The target is a pentatricopeptide repeat-containing protein from Lamiales.

Target sequence: MTNRCKALMKQIICFSAENKSLSLKLAAWVKSTSPRRTDWLSVLKELERLNHPLYFEVAEHAFTEESFEANIRDYTKIIHCYSKENRLREAENALTAMKNRGFVCDQVTLTALIHMYSKAGNLKLRGRYI

Starting minibinder sequence: MSSSSIAKRLISLFQQFTPSIKENASDDNIEYLEELIEDMKDFLRYLNSKNGSDEEYEKFRDQAFNLYFNLKEKLEKYRKDDDDDDDDDDD

Predicted structure:
Amino acid sequence: MTNRCKALMKQIICFSAENKSLSLKLAAWVKSTSPRRTDWLSVLKELERLNHPLYFEVAEHAFTEESFEANIRDYTKIIHCYSKENRLREAENALTAMKNRGFVCDQVTLTALIHMYSKAGNLKLRGRYI
Amino acid sequence: MSSSSIAKRLISLFQQFTPSIKENASDDNIEYLEELIEDMKDFLRYLNSKNGSDEEYEKFRDQAFNLYFNLKEKLEKYRKDDDDDDDDDDD
């Protein structure tokens, strides 16, 4: 992990709930360091490893940045993550954004969404709870 | 979220599989359709167990059945394209 990524990770780990300006800190970091896609991937990978509650806020900011150059795999990844956390609205928003970019939703992503809604409805698929 | 909203969204998600299955008959497409059809069967059983006289659920069952039937026809078409090479009618 590069020093600029370590510096952002320190800010995220030390982030206080009193400070509602994580988006401002992310924007300042972008302005001062001009991060590349690999910088975003490095930070997001570490946040995911830590199971950090700010993972989604950082990921959502990265998706707005042209330097991240979100591709179909990034959308599939974040939709899957939202689905595992039962975050229906966010999963739907990501799916809409994916389709607006002209990306076709694959079987894995659609299956994850189906399982998320099945769990929300207490529906059994293939004899198991999802 | 209400159970009717969940059922409505599940129908919409299953409908989105149809455009994603436009490719050639291949082992991956067949396995994909088989998995989808099994999920549709379970969804139909769920809908049949819910509010049998509810007019809204009658519409959900009709939509889900039509979708299931269309997907099953697609799978049978793909199996014919694959399975016709295993004919036992050698001359």
């Amino acid at each position: 992990m590069t020093n600029r990524c370590k510096a952002l990770m320190k800010q995220i780990i030390c982030f206080s709930a009193e400070n509602k300006s994580l988006s401002l800190k992310l924007a300042a970091w972008v302005k001062s360091t001009s991060p590349r896609r690999t910088d975003w991937l490095s930070v997001l990978k570490e946040l995911e490893r830590l199971n950090h509650p700010l993972y989604f806020e950082v990921a959502e900011h990265a998706f707005t940045e042209e330097s991240f150059e979100a591709n179909i795999r990034d959308y599939t990844k974040i939709i899957h993550c939202y689905s595992k956390e039962n975050r229906l609205r966010e999963a739907e928003n990501a799916l809409t954004a994916m389709k607006n970019r002209g990306f076709v939703c694959d079987q894995v992503t659609l299956t994850a969404l189906i399982h998320m809604y099945s769990k929300a409805g207490n529906l059994k698929l293939r004899g198991r709870y999802i | 979220m209400s159970s009717s909203s969940i059922a409505k969204r599940l129908i919409s998600l299953f409908q989105q599989f149809t455009p994603s299955i436009k490719e050639n008959a291949s082992d991956d497409n067949i396995e994909y359709l088989e998995e989808l059809i099994e999920d549709m069967k379970d969804f139909l059983r769920y809908l049949n167990s819910k509010n049998g006289s509810d007019e809204e659920y009658e519409k959900f069952r009709d939509q889900a059945f039509n979708l299931y039937f269309n997907l099953k026809e697609k799978l049978e078409k793909y199996r014919k394209d694959d399975d016709d090479d295993d004919d036992d009618d050698d001359d």

Every complex described here is a model, and every binding outcome is a prediction drawn from it rather than a measurement.

## Variant 1

Y32F and E35Q alter the binder's second helix, where Tyr32 rests against target Gln107 and Glu35 grazes target Arg126. Computed binding goes down. Phe32 adds contact with target Leu110, and Gln35 settles against Arg126, but this extra packing may not repay the loss of a hydroxyl and of a negative charge near arginine.

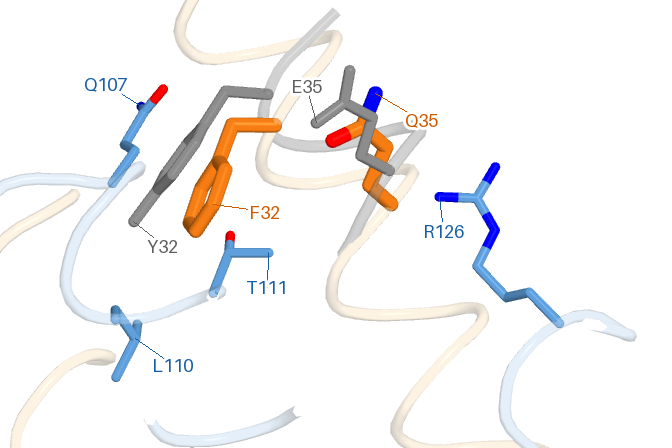
Y32F and E35Q beside target Gln107, Leu110, Thr111 and Arg126, with old side chains gray, new ones orange and target residues blue. Dashes in these pictures mark polar contacts in a single prediction; a bond that most other predictions lack is treated as absent in the text.

## Variant 2

D27Q and M40G in the second helix and K80I in the third replace binder residues with no steady target contact. Computed binding goes down sharply, and the model cannot place the binder reliably. Contacts do not explain this, though a flexible glycine in mid-helix could weaken the binder's fold.

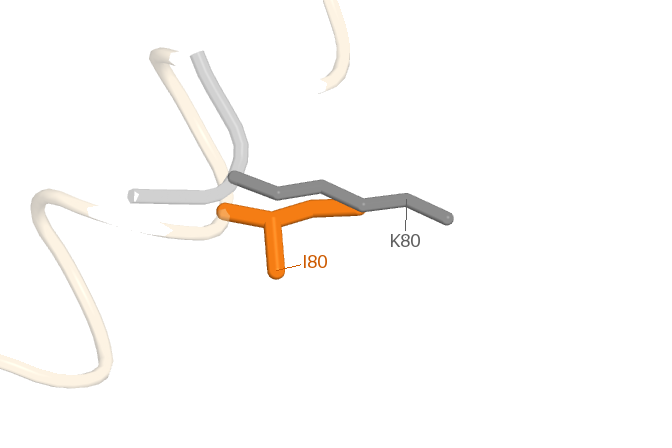
K80I laid onto the earlier design's pose, with no target residue close enough to draw.

## Variant 3

The substitutions are M1L, L10I and Y32D. Met1, at the binder's tip, touches target Tyr117; first-helix Leu10 lies on target Ile114 and Tyr117; and Tyr32 meets target Gln107. Together they bring computed binding down. Leu1 shifts to target Leu88, Asp32 makes a backbone hydrogen bond with Gln107, and Ile10 loses Ile114. Isoleucine branches close to the backbone and may fit this hydrophobic patch less well.

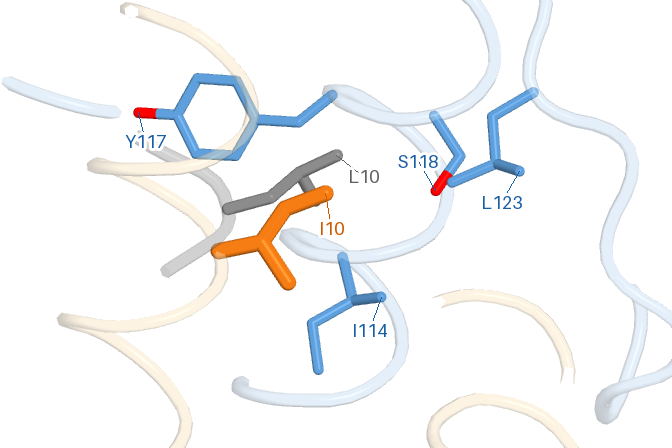
L10I near target Ile114, Tyr117, Ser118 and Leu123.

## Variant 4

This variant combines I6T, F17L and Y46F. In the binder's first helix, Ile6 covers target Ala120 and Gly121, while Phe17 contacts target Gln107, Leu110 and Ile114. Second-helix Tyr46 touches target Leu123.

Computed binding goes up, making this the best design so far. Thr6 keeps only Gly121, Leu17 gives up Ile114, and Phe46 stays on Leu123. Binder Tyr32 gains a hydrogen bond to target Thr111 and contact with target Tyr129, while binder Phe43 eases off Leu123. Smaller side chains may let the helices seat differently, but no single substitution can be credited.

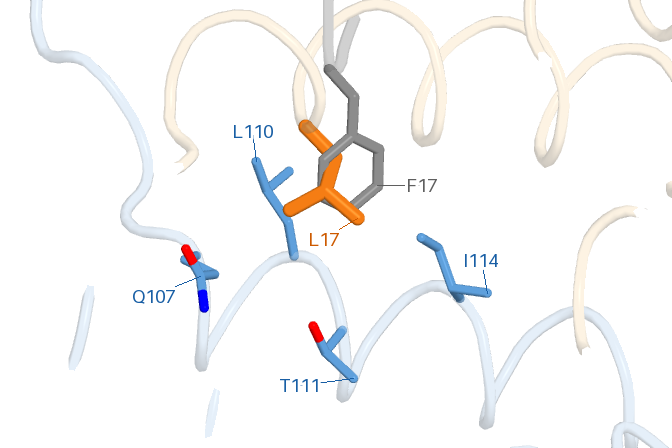
F17L near target Gln107, Leu110, Thr111 and Ile114.

## Variant 5

E35K and D39Y replace acids on the binder's second helix. In the best design so far, Glu35 lies along target Gly127 to Tyr129. Asp39 touches target Leu125 and hydrogen-bonds to His115, Tyr129 and the backbone of Arg126 and Gly127. Computed binding goes down steeply, with no dependable pose. Lysine probably suits this arginine-rich loop poorly, and tyrosine is unlikely to reproduce a compact carboxylate's bonds.

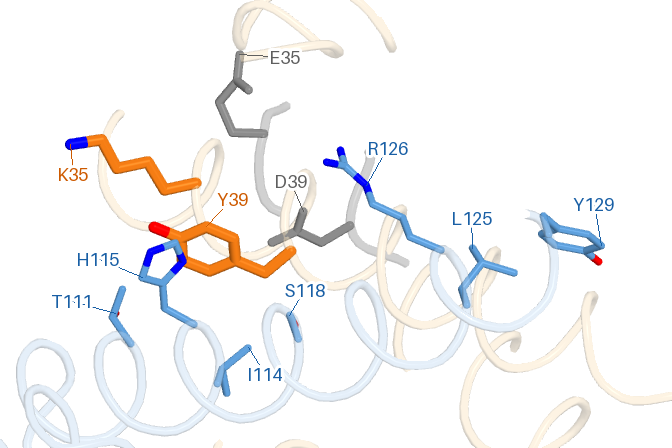
D39Y and E35K near target His115, Leu125, Arg126 and Tyr129.

## Variant 6

F14Y adds a hydroxyl to a first-helix ring resting on target Ile114, and D39S shortens the acid bonded to target His115 and the nearby loop. The result is a large step down in computed binding. Tyr14 keeps Ile114, but Ser39 only brushes His115. The lost hydrogen bonds are the likelier cause.

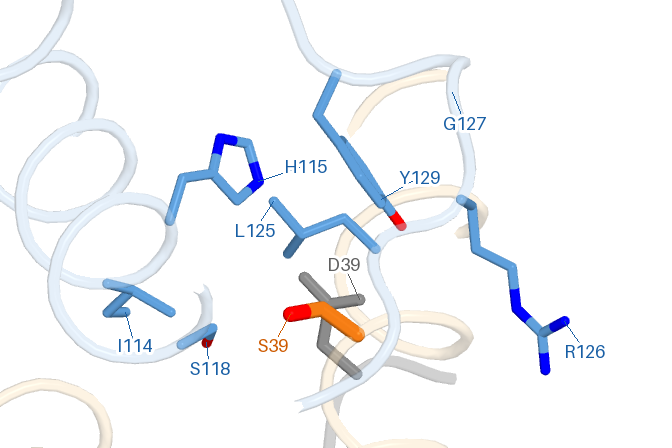
D39S near target His115, Leu125, Arg126, Gly127 and Tyr129.

## Variant 7

F14H, L17F and E35L change the binder's contacts with target Ile114, with Gln107 and Leu110, and with Gly127 to Tyr129, respectively. Computed binding goes far down, and the binder's placement becomes uncertain. Phe17 is compatible with the starting pose, so suspicion falls more on polar histidine against Ile114 and on the missing acid.

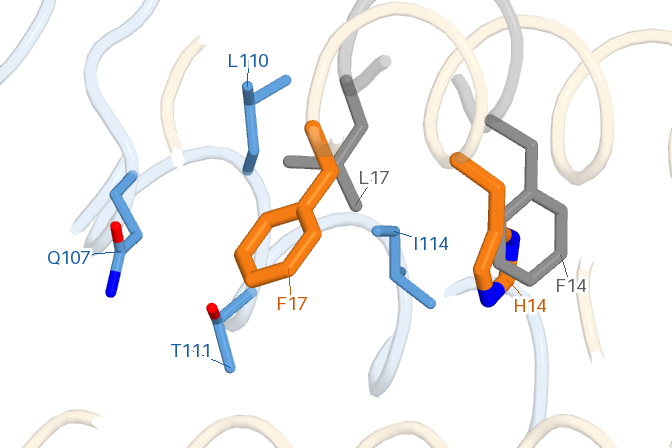
L17F and F14H near target Gln107, Leu110, Thr111 and Ile114.

## Variant 8

Here the binder receives L17K, L36Y and F43N. Leu17 sits on target Gln107 and Leu110, while on the second helix Leu36 meets target Tyr129 and Phe43 skims target Leu123. Down goes computed binding, by a wide margin, and no reliable complex emerges. Placing charged or polar groups against leucines may be costly, as may crowding at position 36.

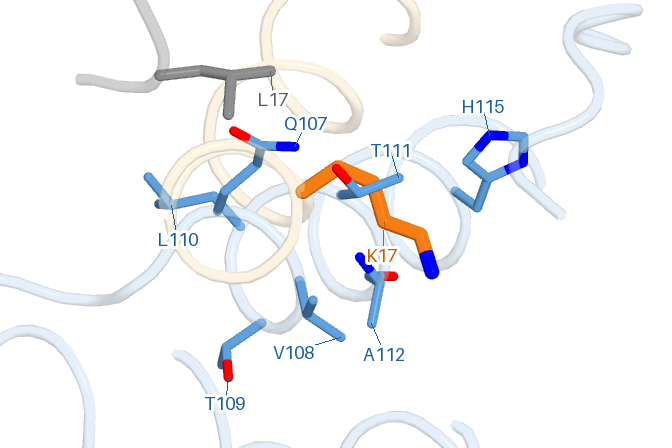
L17K laid onto the earlier design's pose, near target Gln107, Leu110 and Thr111.

## Variant 9

M1Y, K22I and L36S replace binder Met1, on target Tyr117 and Ala120; loop residue Lys22, just reaching target Gln107; and Leu36, on target Tyr129. Computed binding goes down heavily, leaving the pose unresolved. Serine would remove hydrophobic bulk at position 36, but the cause cannot be separated from the other substitutions.

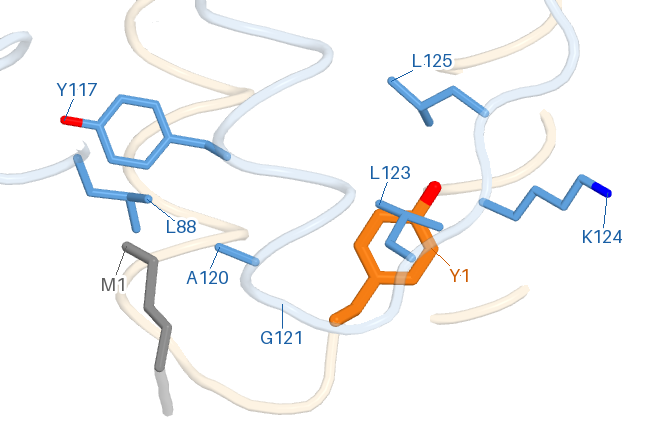
M1Y laid onto the earlier design's pose, near target Leu88, Tyr117, Ala120 and Gly121.

## Variant 10

L10I, K22G and E35L come together. Binder Leu10 now touches target Ile114 and Ser118, Lys22 grazes target Gln107, and Glu35 hydrogen-bonds to the backbone of target Arg128. This sends computed binding well down, without a trustworthy pose. A leucine side chain cannot supply that bond, and Ile10 may again fit poorly.

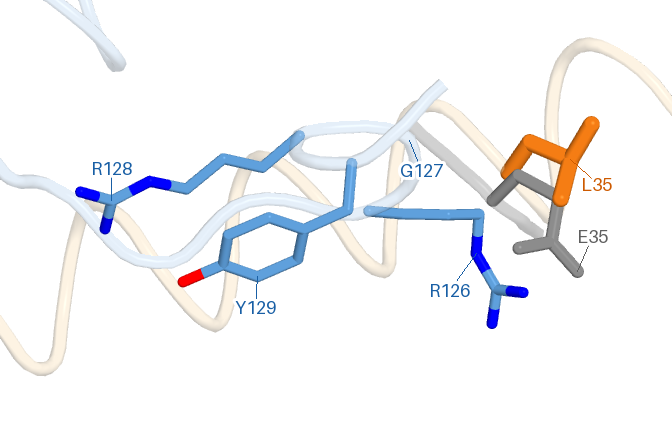
E35L beside target Arg126, Gly127, Arg128 and Tyr129.

## Variant 11

T6I restores the binder's original residue opposite target Gly121, while F43L and F46N replace rings that respectively skim and rest on target Leu123. Computed binding goes down markedly, and the model finds no convincing arrangement. Since Ile6 fits the starting pose, losing the aromatic cover over Leu123 is the more plausible reason.

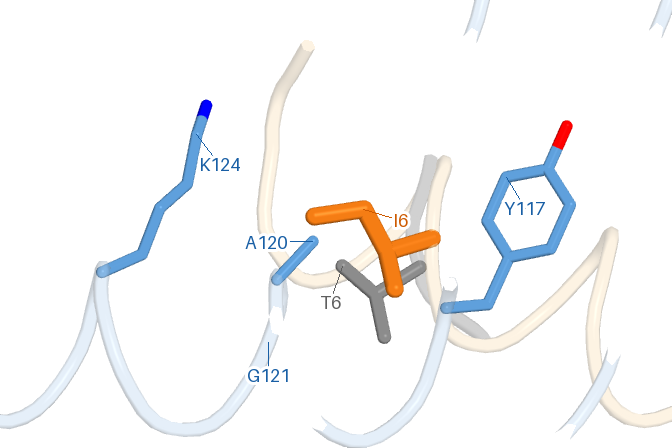
T6I near target Tyr117, Ala120, Gly121 and Lys124.

## Variant 12

The substitutions are F14Y, Q16E and D28A. On the binder's first helix, Phe14 touches target Ile114 and Gln16 touches target Leu110. Second-helix Asp28 has no lasting target contact.

Computed binding goes up, and this becomes the best design so far. Glu16 keeps Leu110 and forms a salt bridge with target Lys99, a plausible source of the gain, though it is not tested alone. Tyr14 stays on Ile114, Ala28 remains off the interface, and binder Phe43 returns to target Leu123. Tolerance of Tyr14 here strengthens the case against D39S in variant 6.

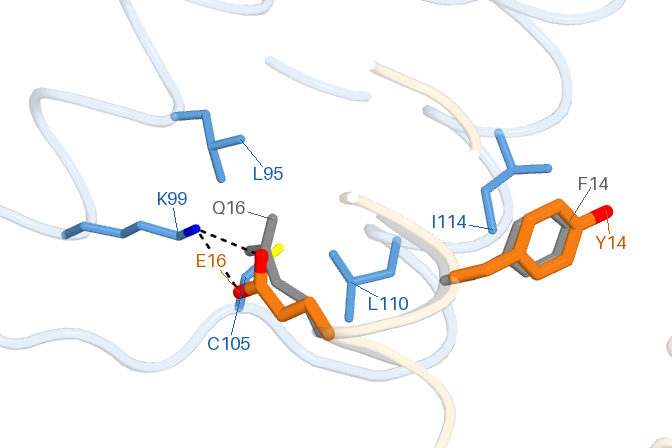
Q16E and F14Y near target Leu95, Lys99, Leu110 and Ile114.

## Variant 13

Y14H, D39Y and F46Y alter binder residues resting on target Ile114, Leu125 and Leu123, respectively. Asp39 now also forms a salt bridge with target Arg126. Computed binding goes down substantially, with no settled pose. Tyr46 is accommodated in the starting design, so the lost acid and the polar histidine are stronger suspects.

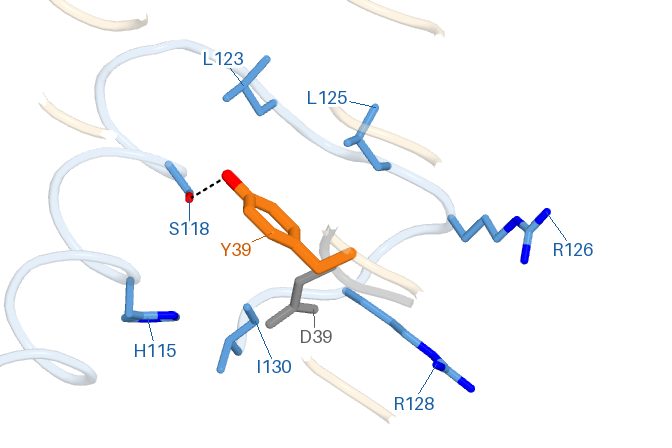
D39Y near target His115, Leu125, Arg126 and Arg128.

## Variant 14

E16D shortens the binder's acid paired with target Lys99, L17I reshapes its contact with target Gln107 and Leu110, and F43Y adds a hydroxyl near target Leu123. Although each is chemically modest, computed binding goes a long way down and the pose is uncertain. Reach and shape may matter as much as chemical class.

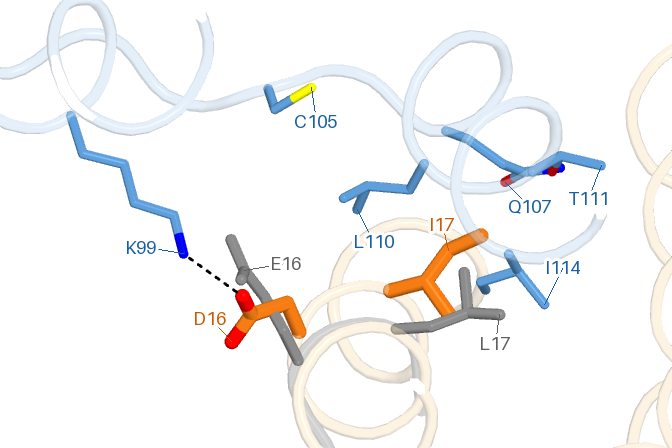
L17I and E16D near target Lys99, Gln107, Leu110 and Ile114.

## Variant 15

L13M changes a first-helix residue nestled against target Leu113, Ile114 and Tyr117, and F43Y again modifies the ring on target Leu123. Computed binding goes down severely, and the binder cannot be placed with confidence. A poorly accommodated Tyr43 hydroxyl would fit both this result and the previous one, though flexible methionine could also loosen the packing.

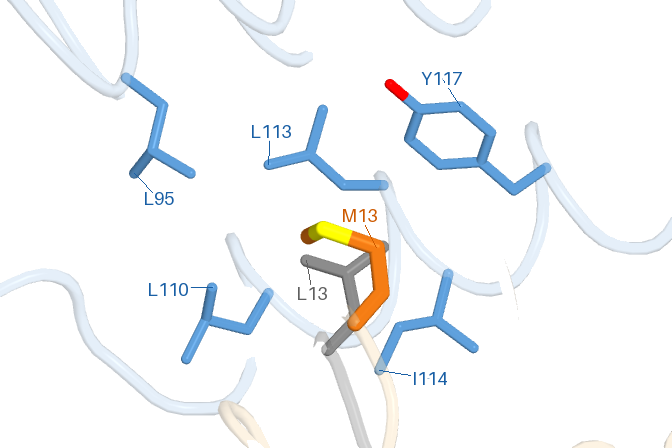
L13M near target Leu110, Leu113, Ile114 and Tyr117.

## Variant 16

I11L changes a first-helix residue without steady target contact, and F43L removes a ring from target Leu123. With this pair, computed binding goes down. Leu11 stays off the interface, Leu43 scarcely reaches Leu123, and binder Asp39 loses its packing on target Leu125. Leucine appears too small for position 43, although an effect of Leu11 on the fold remains possible.

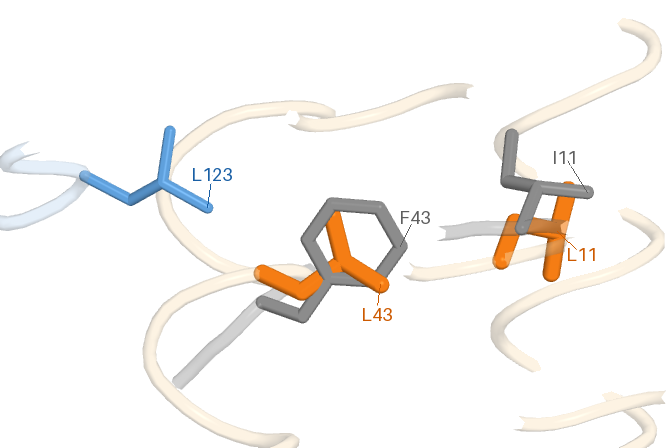
F43L and I11L, with target Leu123.

## Variant 17

This variant carries L17M, E38R and D39E. Binder Leu17 contacts target Gln107 and Leu110, Glu38 brushes target Arg126, and Asp39 pairs with that arginine while touching Leu125. Computed binding goes down. Met17 keeps only Leu110, Arg38 makes no steady contact, and Glu39 trades its partners for target His115. The longer acid may misplace its charge, and Arg38 may be repelled by the basic loop.

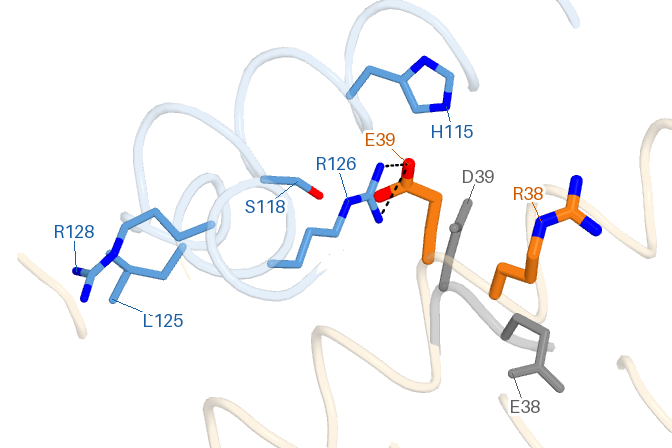
D39E and E38R near target His115, Leu125, Arg126 and Arg128.

## Variant 18

T6I and S20W enlarge residues at opposite ends of the binder's first helix. Thr6 only grazes target Tyr117 and Gly121, and Ser20 hardly meets target Gln107.

Computed binding goes up, and both substitutions are kept. Ile6 covers target Ala120 and Gly121 again, while Trp20 spreads across target Val104, Asp106 and Gln107. Both probably bury surface that the smaller residues leave open, though their shares are unknown.

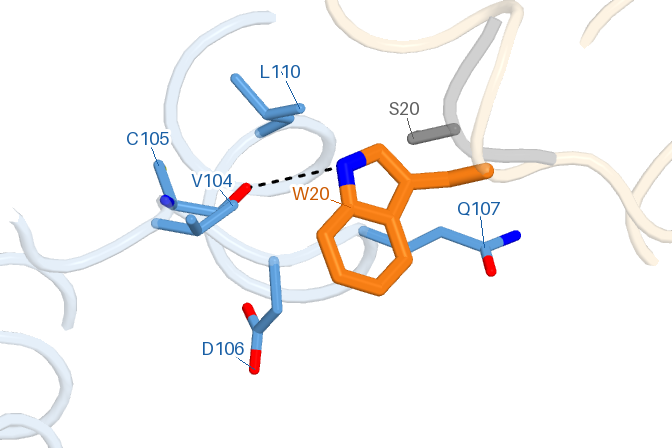
S20W near target Val104, Cys105, Asp106, Gln107 and Leu110.

## What the target favors

Variant 18 is the best design overall, with a confidently modeled interface and computed binding far above the start. It carries F14Y, Q16E, F17L, S20W, D28A and Y46F, with position 6 back at isoleucine.

Final sequence: MSSSSIAKRLISLYQELTPWIKENASDANIEYLEELIEDMKDFLRFLNSKNGSDEEYEKFRDQAFNLYFNLKEKLEKYRKDDDDDDDDDDD

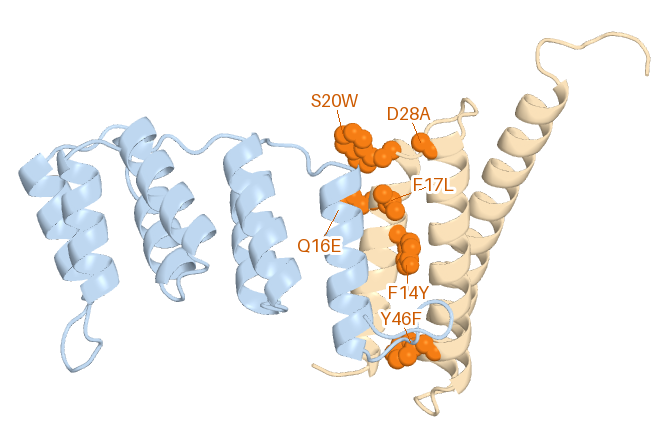
The whole final complex, with the target pale blue, the binder pale orange and side chains that differ from the start as orange spheres.

Along the binder's first helix, the predictions favor a hydrophobic stripe. Leu10, Leu13, Leu17 and an aromatic Tyr14 or Phe14 cover target Leu110, Leu113, Ile114 and Tyr117, flanked by Ile6 and the broad ring of Trp20. Complementary charges line the edge, with binder Arg9 facing target Glu92 and binder Glu16 reaching target Lys99.

On the second helix, they favor Tyr32, whose hydroxyl can bond to target Thr111, and phenylalanines at 43 and 46 over target Leu123. Acids at binder positions 35, 38, 39 and 42 face the target's basic loop around Arg126. The short Asp39, which finally bonds to target His115, is preferred over every replacement tried.

The predictions argue against neutralizing or reversing those acids, placing histidine at 14 or lysine at 17, putting glycine within a helix, and assuming that similar side chains are interchangeable at 10, 17 or 43. Because substitutions always come in groups, these preferences are inferences, firmest where several variants agree.